Reading a nanobody interface, mutant by mutant

The target is bacterial D-alanine–poly(phosphoribitol) ligase subunit 2: METLLKILAELRPDVDFEENKELVDSGELDSFDIVSLVGELCEAYEIQIGAEDIIPENFNSVEAIMALVKRLQED

The starting nanobody, numbered sequentially rather than by an antibody scheme, is: QVQLQESGGGLVQAGDSLRLSCAASGRTLSINVMGWFRQAPGKEREFVAASGHVSFYDDSVKGRFTISRNNAKNTVYLQMNSLKPEDTAVYYCVARVRVRGRGGGLGPLVDYWGQGTQVTVSS

A model of the two together, with the target as the first chain:
Amino acid sequence: METLLKILAELRPDVDFEENKELVDSGELDSFDIVSLVGELCEAYEIQIGAEDIIPENFNSVEAIMALVKRLQED
Amino acid sequence: QVQLQESGGGLVQAGDSLRLSCAASGRTLSINVMGWFRQAPGKEREFVAASGHVSFYDDSVKGRFTISRNNAKNTVYLQMNSLKPEDTAVYYCVARVRVRGRGGGLGPLVDYWGQGTQVTVSS
């Protein structure tokens, strides 16, 4: 969790990730941000995230992002 | 500092293809992602495609546009096939770059934008 919050703060320090539960649906994170984030996550957690995983349900909140990471770590 | 140079824009007819290129120059460190945005007159700038660990496309261009990257040259390409009049816009290259921190370690991610290249698709 701490690693994820650090990555997010470095990516978009202007965004309050812990309060926003519609990061994608509100437009706070755009597709460019998400592709950037995916690269950081793959390196930090040693996982593989594919384009098929890039859906709003996986990125709308910190909790959703962490759940995606944990699911992919089990692979 | 990083500078981005776009090329490949122009005037074409519907159904034609164009290939855009964008080269990043300067004292670059690691490039996290490179991509393309576009802005048509009277509209907001919109995402087109990005190439990083994964490639991702806006739904409006999927199947017609292909993004690719030459990491050795810090260059991104956008192959634009089956062009439509609604693809008419200024296309901007963007690079999100990890810059060097104060102590020489990893610093923040910084976005650099090109000046844009005009793509015009006549019907």
């Amino acid at each position: 969790m701490e690693t994820l919050l650090k990555i997010l703060a470095e990516l978009r320090p202007d965004v309050d990730f812990e309060e926003n539960k519609e990061l994608v649906d509100s437009g706070e994170l755009d597709s460019f941000d998400i592709v950037s984030l995916v690269g950081e996550l793959c390196e930090a957690y040693e996982i593989q995230i594919g384009a098929e995983d890039i859906i709003p349900e996986n990125f709308n909140s910190v909790e959703a992002i962490m759940a995606l990471v944990k699911r992919l770590q089990e692979d | 500092q990083v500078q981005l140079q776009e090329s490949g824009g122009g005037l074409v007819q519907a159904g034609d293809s164009l290939r855009l290129s964008c080269a990043a120059s300067g004292r670059t460190l690691s490039i996290n992602v490179m991509g393309w945005f576009r802005q048509a007159p009277g509209k907001e700038r919109e995402f087109v495609a990005a190439s990083g660990h994964v490639s991702f496309y806006d739904d409006s261009v999927k199947g017609r546009f292909t993004i690719s990257r030459n990491n050795a040259k810090n260059t991104v390409y956008l192959q634009m096939n089956s062009l439509k009049p609604e693809d008419t816009a200024v296309y901007y290259c963007v690079a999100r770059v990890r810059v060097r921190g104060r102590g020489g370690g990893l610093g923040p991610l910084v976005d650099y934008w090109g000046q844009g290249t005009q793509v015009t698709v006549s019907s």

The site is mostly helical. The target's Phe32 and Val35 offer a hydrophobic patch beside Ser36, with acidic Glu10, Asp33, Glu40 and Glu43 around it. Every structure and outcome here comes from a prediction model, with nothing measured. Substitutions are always in the nanobody, and each mutant is built on and compared with the current lead, initially the starting sequence.

Q: Phe56 touches target Ser31, Val35 and Ile54, while Arg98 forms salt bridges with Glu10 and Glu40. Before we order Phe56→Trp with Arg98→Met, do they hurt binding?

A: Yes, predicted binding suffers. Trp56 loses Ser31, and Met98 only grazes Glu40. Removing a positive charge beside two acids is the likely cost.

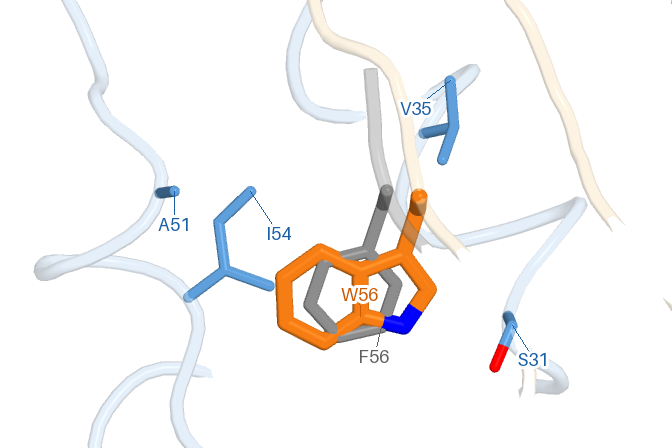
Phe56→Trp near Ser31, Val35 and Ile54, with old side chains gray, new ones orange and target residues blue. Here and below, any dashes link polar atoms that lie close in one sampled model; only those that persist from model to model count as bonds in the text.

Q: Val33 rests on target Phe32 and Ser36, and Gly52 brushes Val35. Do Val33→Thr and Gly52→Phe tighten or loosen the modelled complex?

A: The model tightens, and this becomes the current lead. Thr33 keeps Phe32, adds Val35 and hydrogen-bonds to Ser36, while Phe52 covers Ser36 and Gly39. Threonine's valine-like shape and added hydroxyl may suit this partly polar spot.

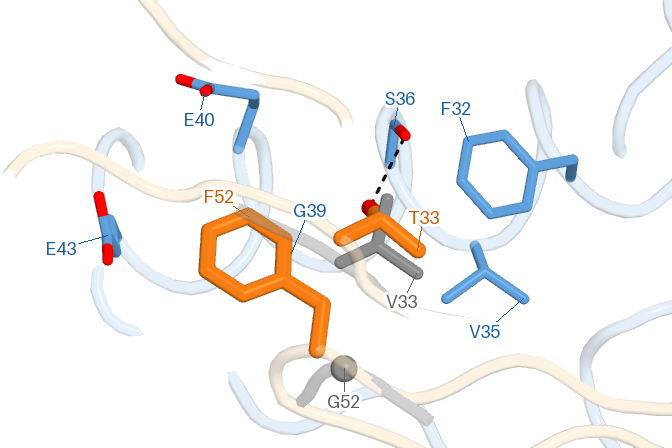
Val33→Thr and Gly52→Phe near target Phe32, Ser36 and Gly39.

Q: Ala50 and Val94 both touch target Phe32, and Ala50 also meets Val35. What happens to binding with Ala50→Lys and Val94→Met?

A: Predicted binding drops sharply, with no reliable placement for the nanobody. Longer side chains, one charged, probably crowd the hydrophobic patch.

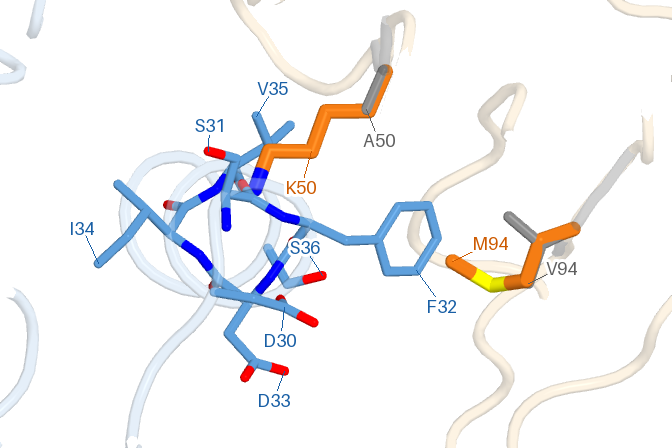
Ala50→Lys and Val94→Met overlaid on the earlier pose, near target Phe32 and Val35.

Q: Thr33 hydrogen-bonds to target Ser36, and Arg98 pairs with Glu10. Do Thr33→Leu and Arg98→Trp hurt binding?

A: Yes, badly, in the prediction, which settles on no convincing pose. Neither replacement can supply the original polar interaction, which may explain it.

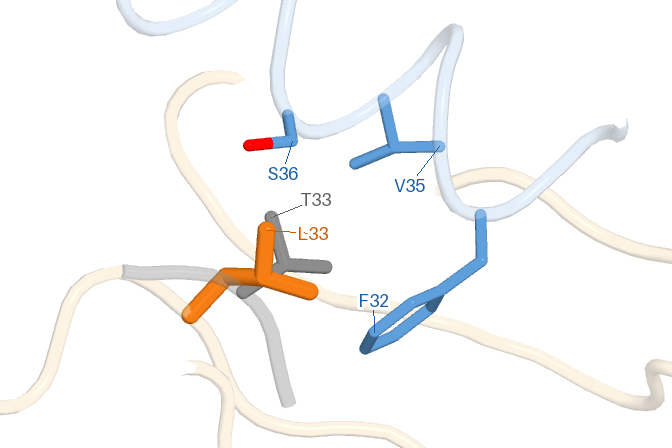
Thr33→Leu near target Phe32, Val35 and Ser36.

Q: Phe52 covers target Ser36 and Gly39, and Arg98 still pairs with Glu10. Do Phe52→Leu and Arg98→Val tighten or loosen the model?

A: The modelled complex loosens greatly. Leu52 keeps only Gly39, and Val98 merely skims Glu40. Three setbacks now share the loss of Arg98, suggesting its charge matters, though it never changes alone.

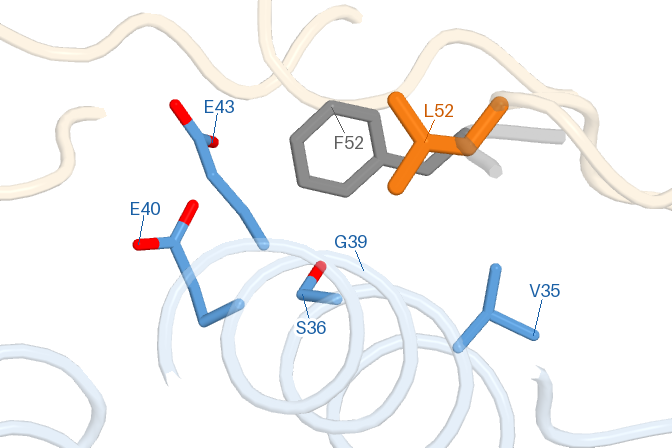
Phe52→Leu near target Ser36 and Gly39.

Q: Thr33 touches target Phe32, Val35 and Ser36, and Phe52 meets Ser36 and Gly39. What follows from Thr33→Leu with Phe52→Asn?

A: Predicted binding decreases. Leu33 keeps its neighbours without the hydrogen bond, while Asn52 bonds to Val35's backbone. Leucine may be too bulky here.

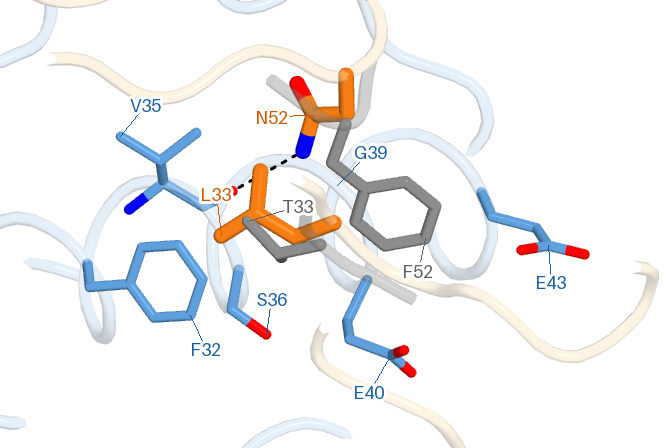
Thr33→Leu and Phe52→Asn near target Phe32, Val35 and Ser36.

Q: Arg96 touches target Leu11 and Phe32, pairs with Asp33 and hydrogen-bonds to Ser36. Gly107 has no lasting partner. Do Arg96→Tyr and Gly107→Lys hurt binding?

A: No, they are predicted to be essentially neutral, so the lead stays. Tyr96 keeps the hydrophobic contacts and hydrogen-bonds to Asp33, while Lys107's backbone bonds to Glu10. These may offset the lost salt bridge.

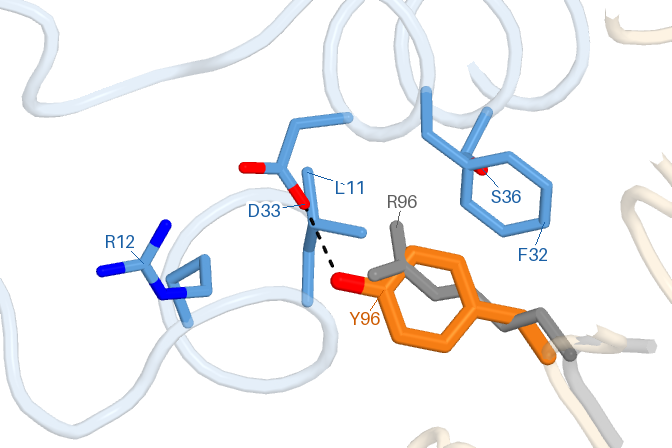
Arg96→Tyr near target Leu11, Phe32 and Asp33.

Q: Phe52 lies over target Ser36 and Gly39, and Gly107 remains unengaged. Do Phe52→Ser and Gly107→Tyr tighten or loosen the model?

A: The model tightens, giving a new lead. Ser52 nestles against Val35 and hydrogen-bonds to its backbone, while Tyr107 brushes Glu10. Nanobody Asn32 gains contacts with Ser36, though Thr33 and Arg96 lose their bonds to it. Serine's compactness may help, since the larger asparagine made a similar bond in a poorer mutant.

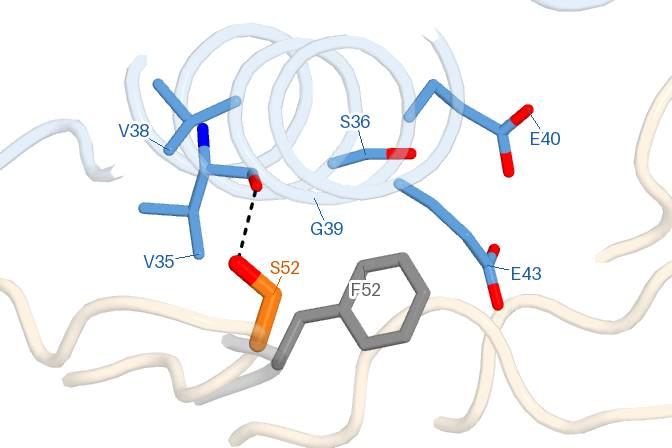
Phe52→Ser near target Val35, Ser36 and Gly39.

Q: Tyr107 brushes target Glu10, while Leu109 touches Leu11 and bonds backbone to backbone with Glu10. What do Tyr107→Leu and Leu109→Ile do?

A: Predicted binding falls. Leu107 drifts out of contact, and Ile109 keeps Leu11 but loses the bond. Branching next to the backbone may disturb the loop's shape.

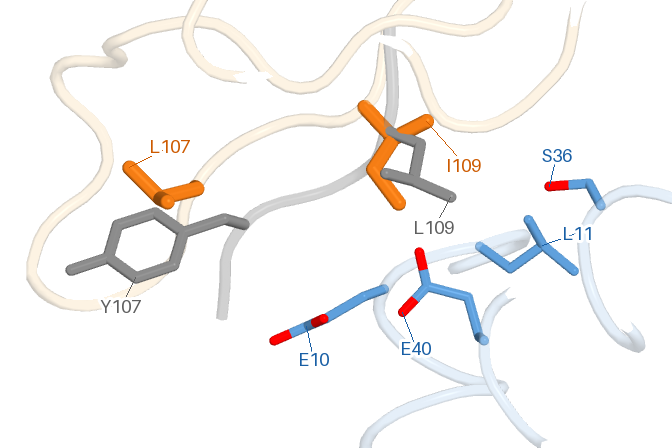
Tyr107→Leu and Leu109→Ile near target Glu10 and Leu11.

Q: Gly35 grazes target Phe32, and His53 rests against Gly39 and Cys42. Do Gly35→Tyr and His53→Asn hurt binding?

A: Yes, the model suffers severely and finds no dependable arrangement. A ring replacing glycine may take the space Phe32 needs.

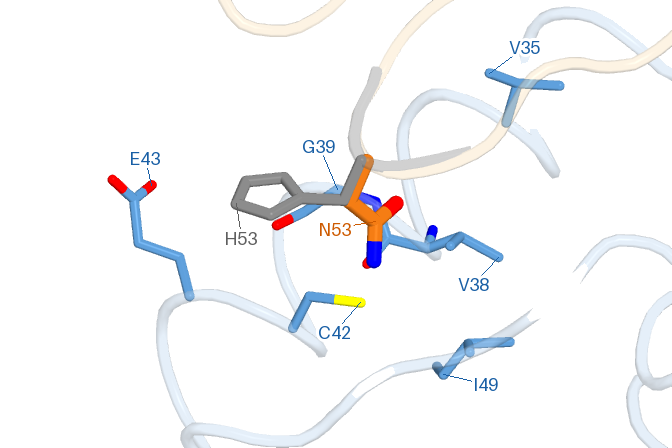
His53→Asn overlaid on the earlier pose, near target Gly39 and Cys42.

Q: Arg96 touches target Leu11, Phe32 and Ser36 and pairs with Asp33, while Leu106 meets Lys6 and Glu10. Do Arg96→Asn and Leu106→His tighten or loosen the model?

A: It loosens greatly, leaving the predicted pose uncertain. Asparagine probably lacks the reach of arginine or tyrosine, though His106 may share the blame.

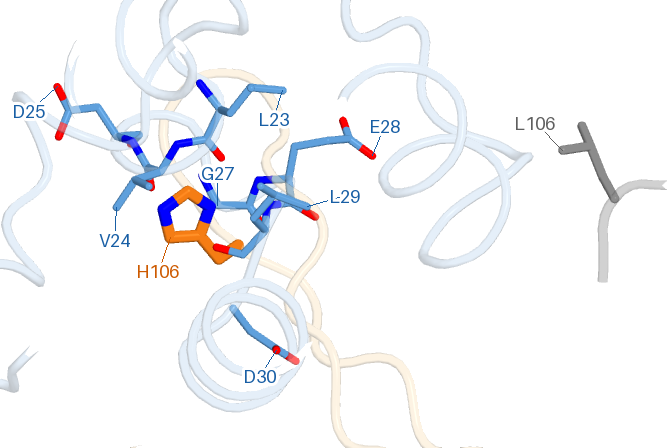
Leu106→His overlaid on the earlier pose, near target Leu23, Val24 and Asp25.

Q: Asn32 hydrogen-bonds to target Ser36 and Glu40, and Gly103 makes no regular contact. What happens with Asn32→Arg and Gly103→Ser?

A: Predicted binding increases, and this mutant takes the lead. Arg32 forms salt bridges with Glu40 and Glu43, while Ser103 stays unengaged. A long, positive side chain spanning both acids is the likelier cause.

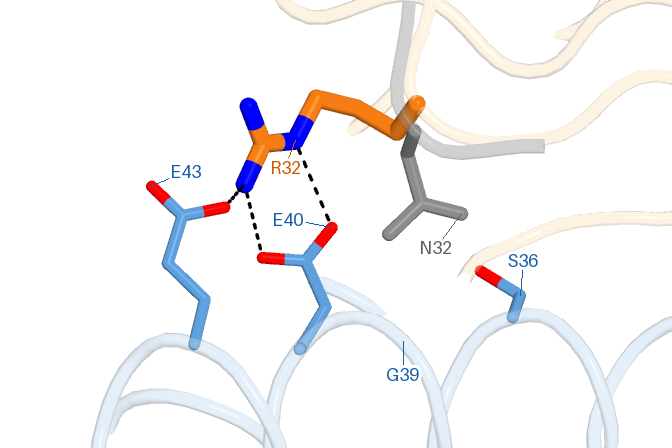
Asn32→Arg near target Ser36, Glu40 and Glu43.

Q: His53 touches target Cys42 and bonds to Gly39's backbone, while Val54 meets Val38, Gly50 and Ala51. Do His53→Ala and Val54→Ile hurt binding?

A: No, the prediction hardly moves, and the lead stands. Ala53 keeps only Cys42, but the larger isoleucine also reaches the target's Ile54, perhaps compensating.

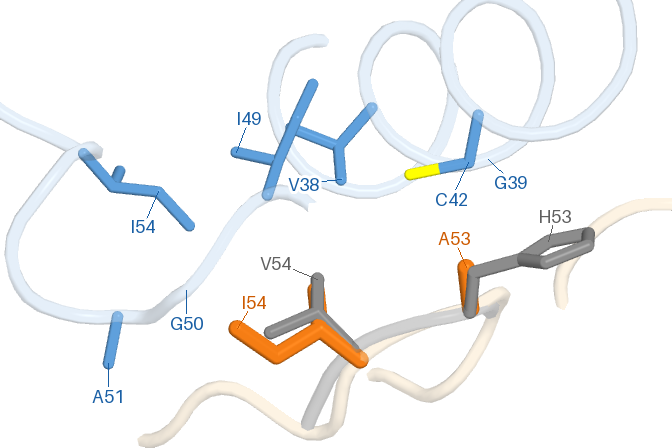
His53→Ala and Val54→Ile near target Val38, Cys42 and Ile54.

Q: His53 contacts target Gly39 and Cys42, and Val94 touches Phe32. Do His53→Ser and Val94→Pro tighten or loosen the model?

A: The modelled complex loosens. Ser53 keeps only Cys42, as alanine did, and Pro94 still meets Phe32. Proline may strain its strand, an effect contacts would not reveal.

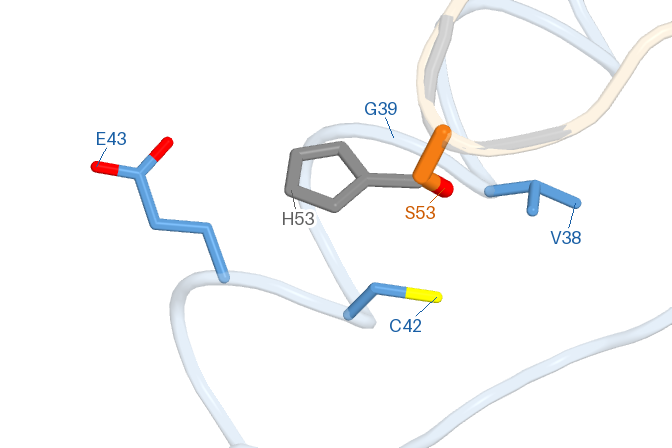
His53→Ser near target Gly39 and Cys42.

Q: Tyr107 skims target Glu10, while Leu109 bonds to that residue's backbone and touches Leu11. What do Tyr107→Phe and Leu109→Met do?

A: Predicted binding stays put, as does the lead. Phe107's backbone bonds to Glu10, and Met109 keeps both interactions while reaching Glu40. Like leucine, methionine has no branch next to the backbone, which may preserve the loop.

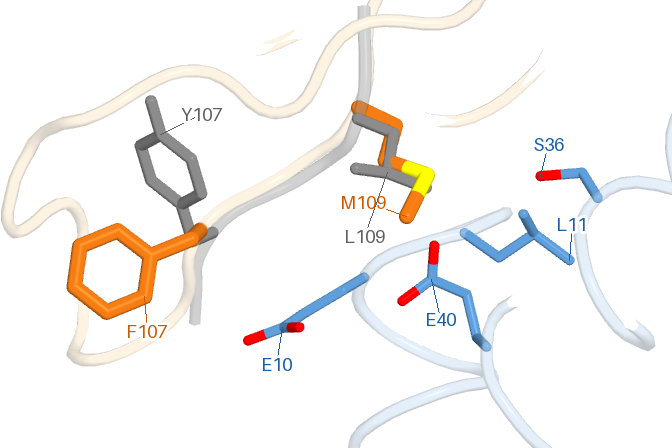
Tyr107→Phe and Leu109→Met near target Glu10, Leu11 and Glu40.

Q: Arg32 pairs with target Glu40 and Glu43, and Pro108 grazes Glu10. Do Arg32→Thr and Pro108→Leu hurt binding?

A: Yes, predicted binding suffers. Thr32 only brushes Ser36 and Glu40, Leu108 loses touch, and both Arg98 and Leu109 release Glu10. Lost charge and a floppier loop could each contribute.

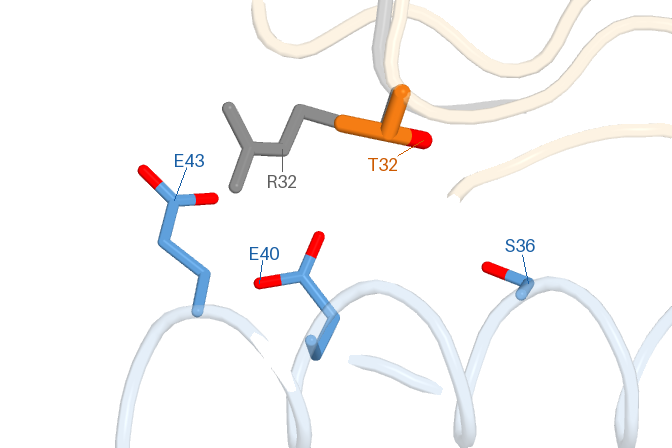
Arg32→Thr near target Ser36, Glu40 and Glu43.

Q: Tyr107 and Asp111 lightly touch target Glu10 and Phe32, respectively. Do Tyr107→Ile and Asp111→Ala tighten or loosen the model?

A: Neither, as the modelled complex fares about the same and the lead is kept. Ala111 falls out of contact, and Ile107 bonds to Glu10 through its backbone, suggesting no ring is needed there.

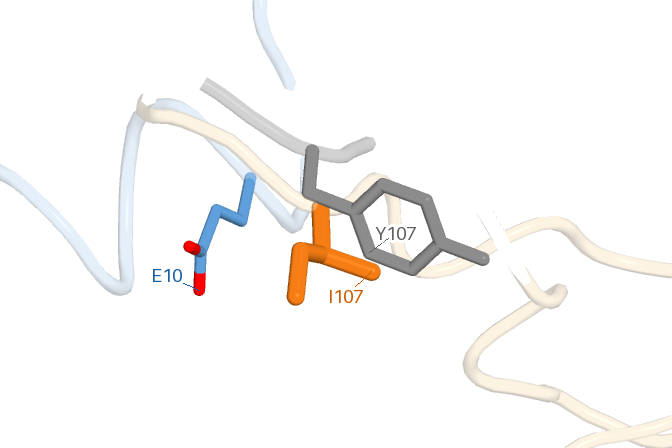
Tyr107→Ile near target Glu10.

Q: Ala50 sits against target Phe32 and Val35, and Ser51 grazes Val35. What follows from Ala50→Pro with Ser51→Gly?

A: Predicted binding plunges. Neither new residue holds contact, and Ser52 lets go of Val35. Rigid proline beside flexible glycine probably reshapes this stretch of backbone.

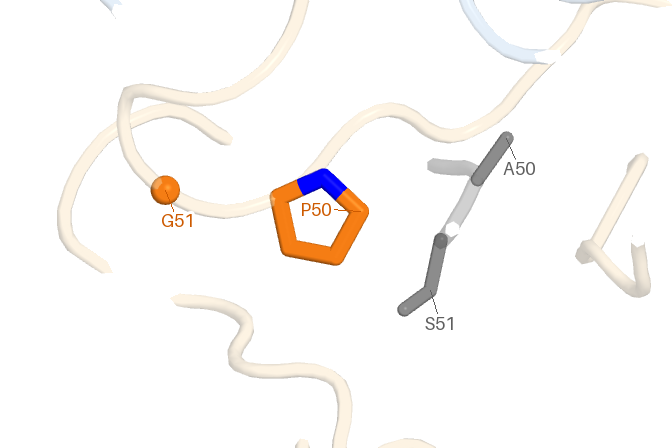
Ala50→Pro and Ser51→Gly, with the old binder overlaid on the new pose.

Q: Met34 brushes target Phe32, and Ser55 brushes Ala51. Do Met34→Trp and Ser55→Glu hurt binding?

A: No, they are predicted to help, and the lead changes hands. Both contacts remain faint, while Thr33 gains Val35 and Leu106 gains Lys6. The substitutions' own contacts do not explain the improvement.

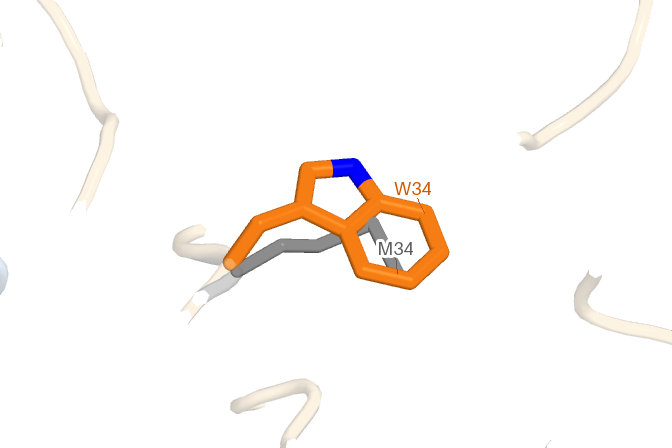
Met34→Trp, with no target residue close enough to draw.

This lead is the best design overall, predicted to bind far better than the start, with a confidently modelled interface. It carries Asn32→Arg, Val33→Thr, Met34→Trp, Gly52→Ser, Ser55→Glu, Gly103→Ser and Gly107→Tyr.

Its sequence is: QVQLQESGGGLVQAGDSLRLSCAASGRTLSIRTWGWFRQAPGKEREFVAASSHVEFYDDSVKGRFTISRNNAKNTVYLQMNSLKPEDTAVYYCVARVRVRGRSGGLYPLVDYWGQGTQVTVSS

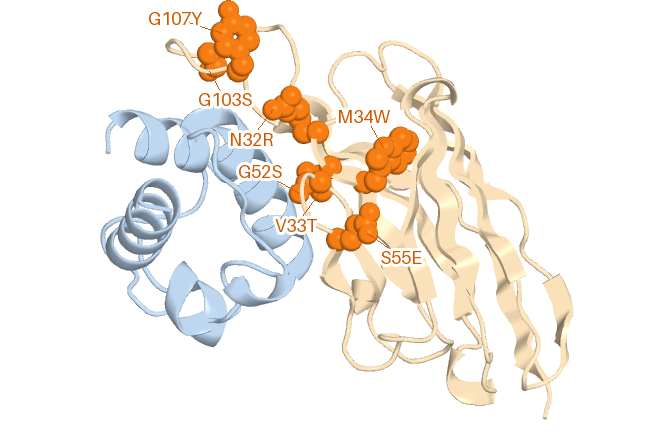
The final complex, target pale blue and nanobody pale orange, with changed side chains as orange spheres.

Because the substitutions came in pairs, individual preferences remain inferences. The predictions favor a snug hydrophobic cradle for target Phe32 and Val35, built from nanobody Phe37, Phe47, Ala50, Phe56 and Val94, with small, polar Thr33 and Ser52 alongside. They favor arginines at nanobody positions 32 and 98, facing target Glu10, Glu40 and Glu43, and a long side chain at 96 that reaches Asp33. Nanobody position 109 appears to want leucine or methionine, preserving the backbone bond to target Glu10, while 107 is more tolerant. They disfavor stripping the charge from nanobody positions 32 and 98, adding bulk at 33, 35 or 50, and placing proline at 50 or 94.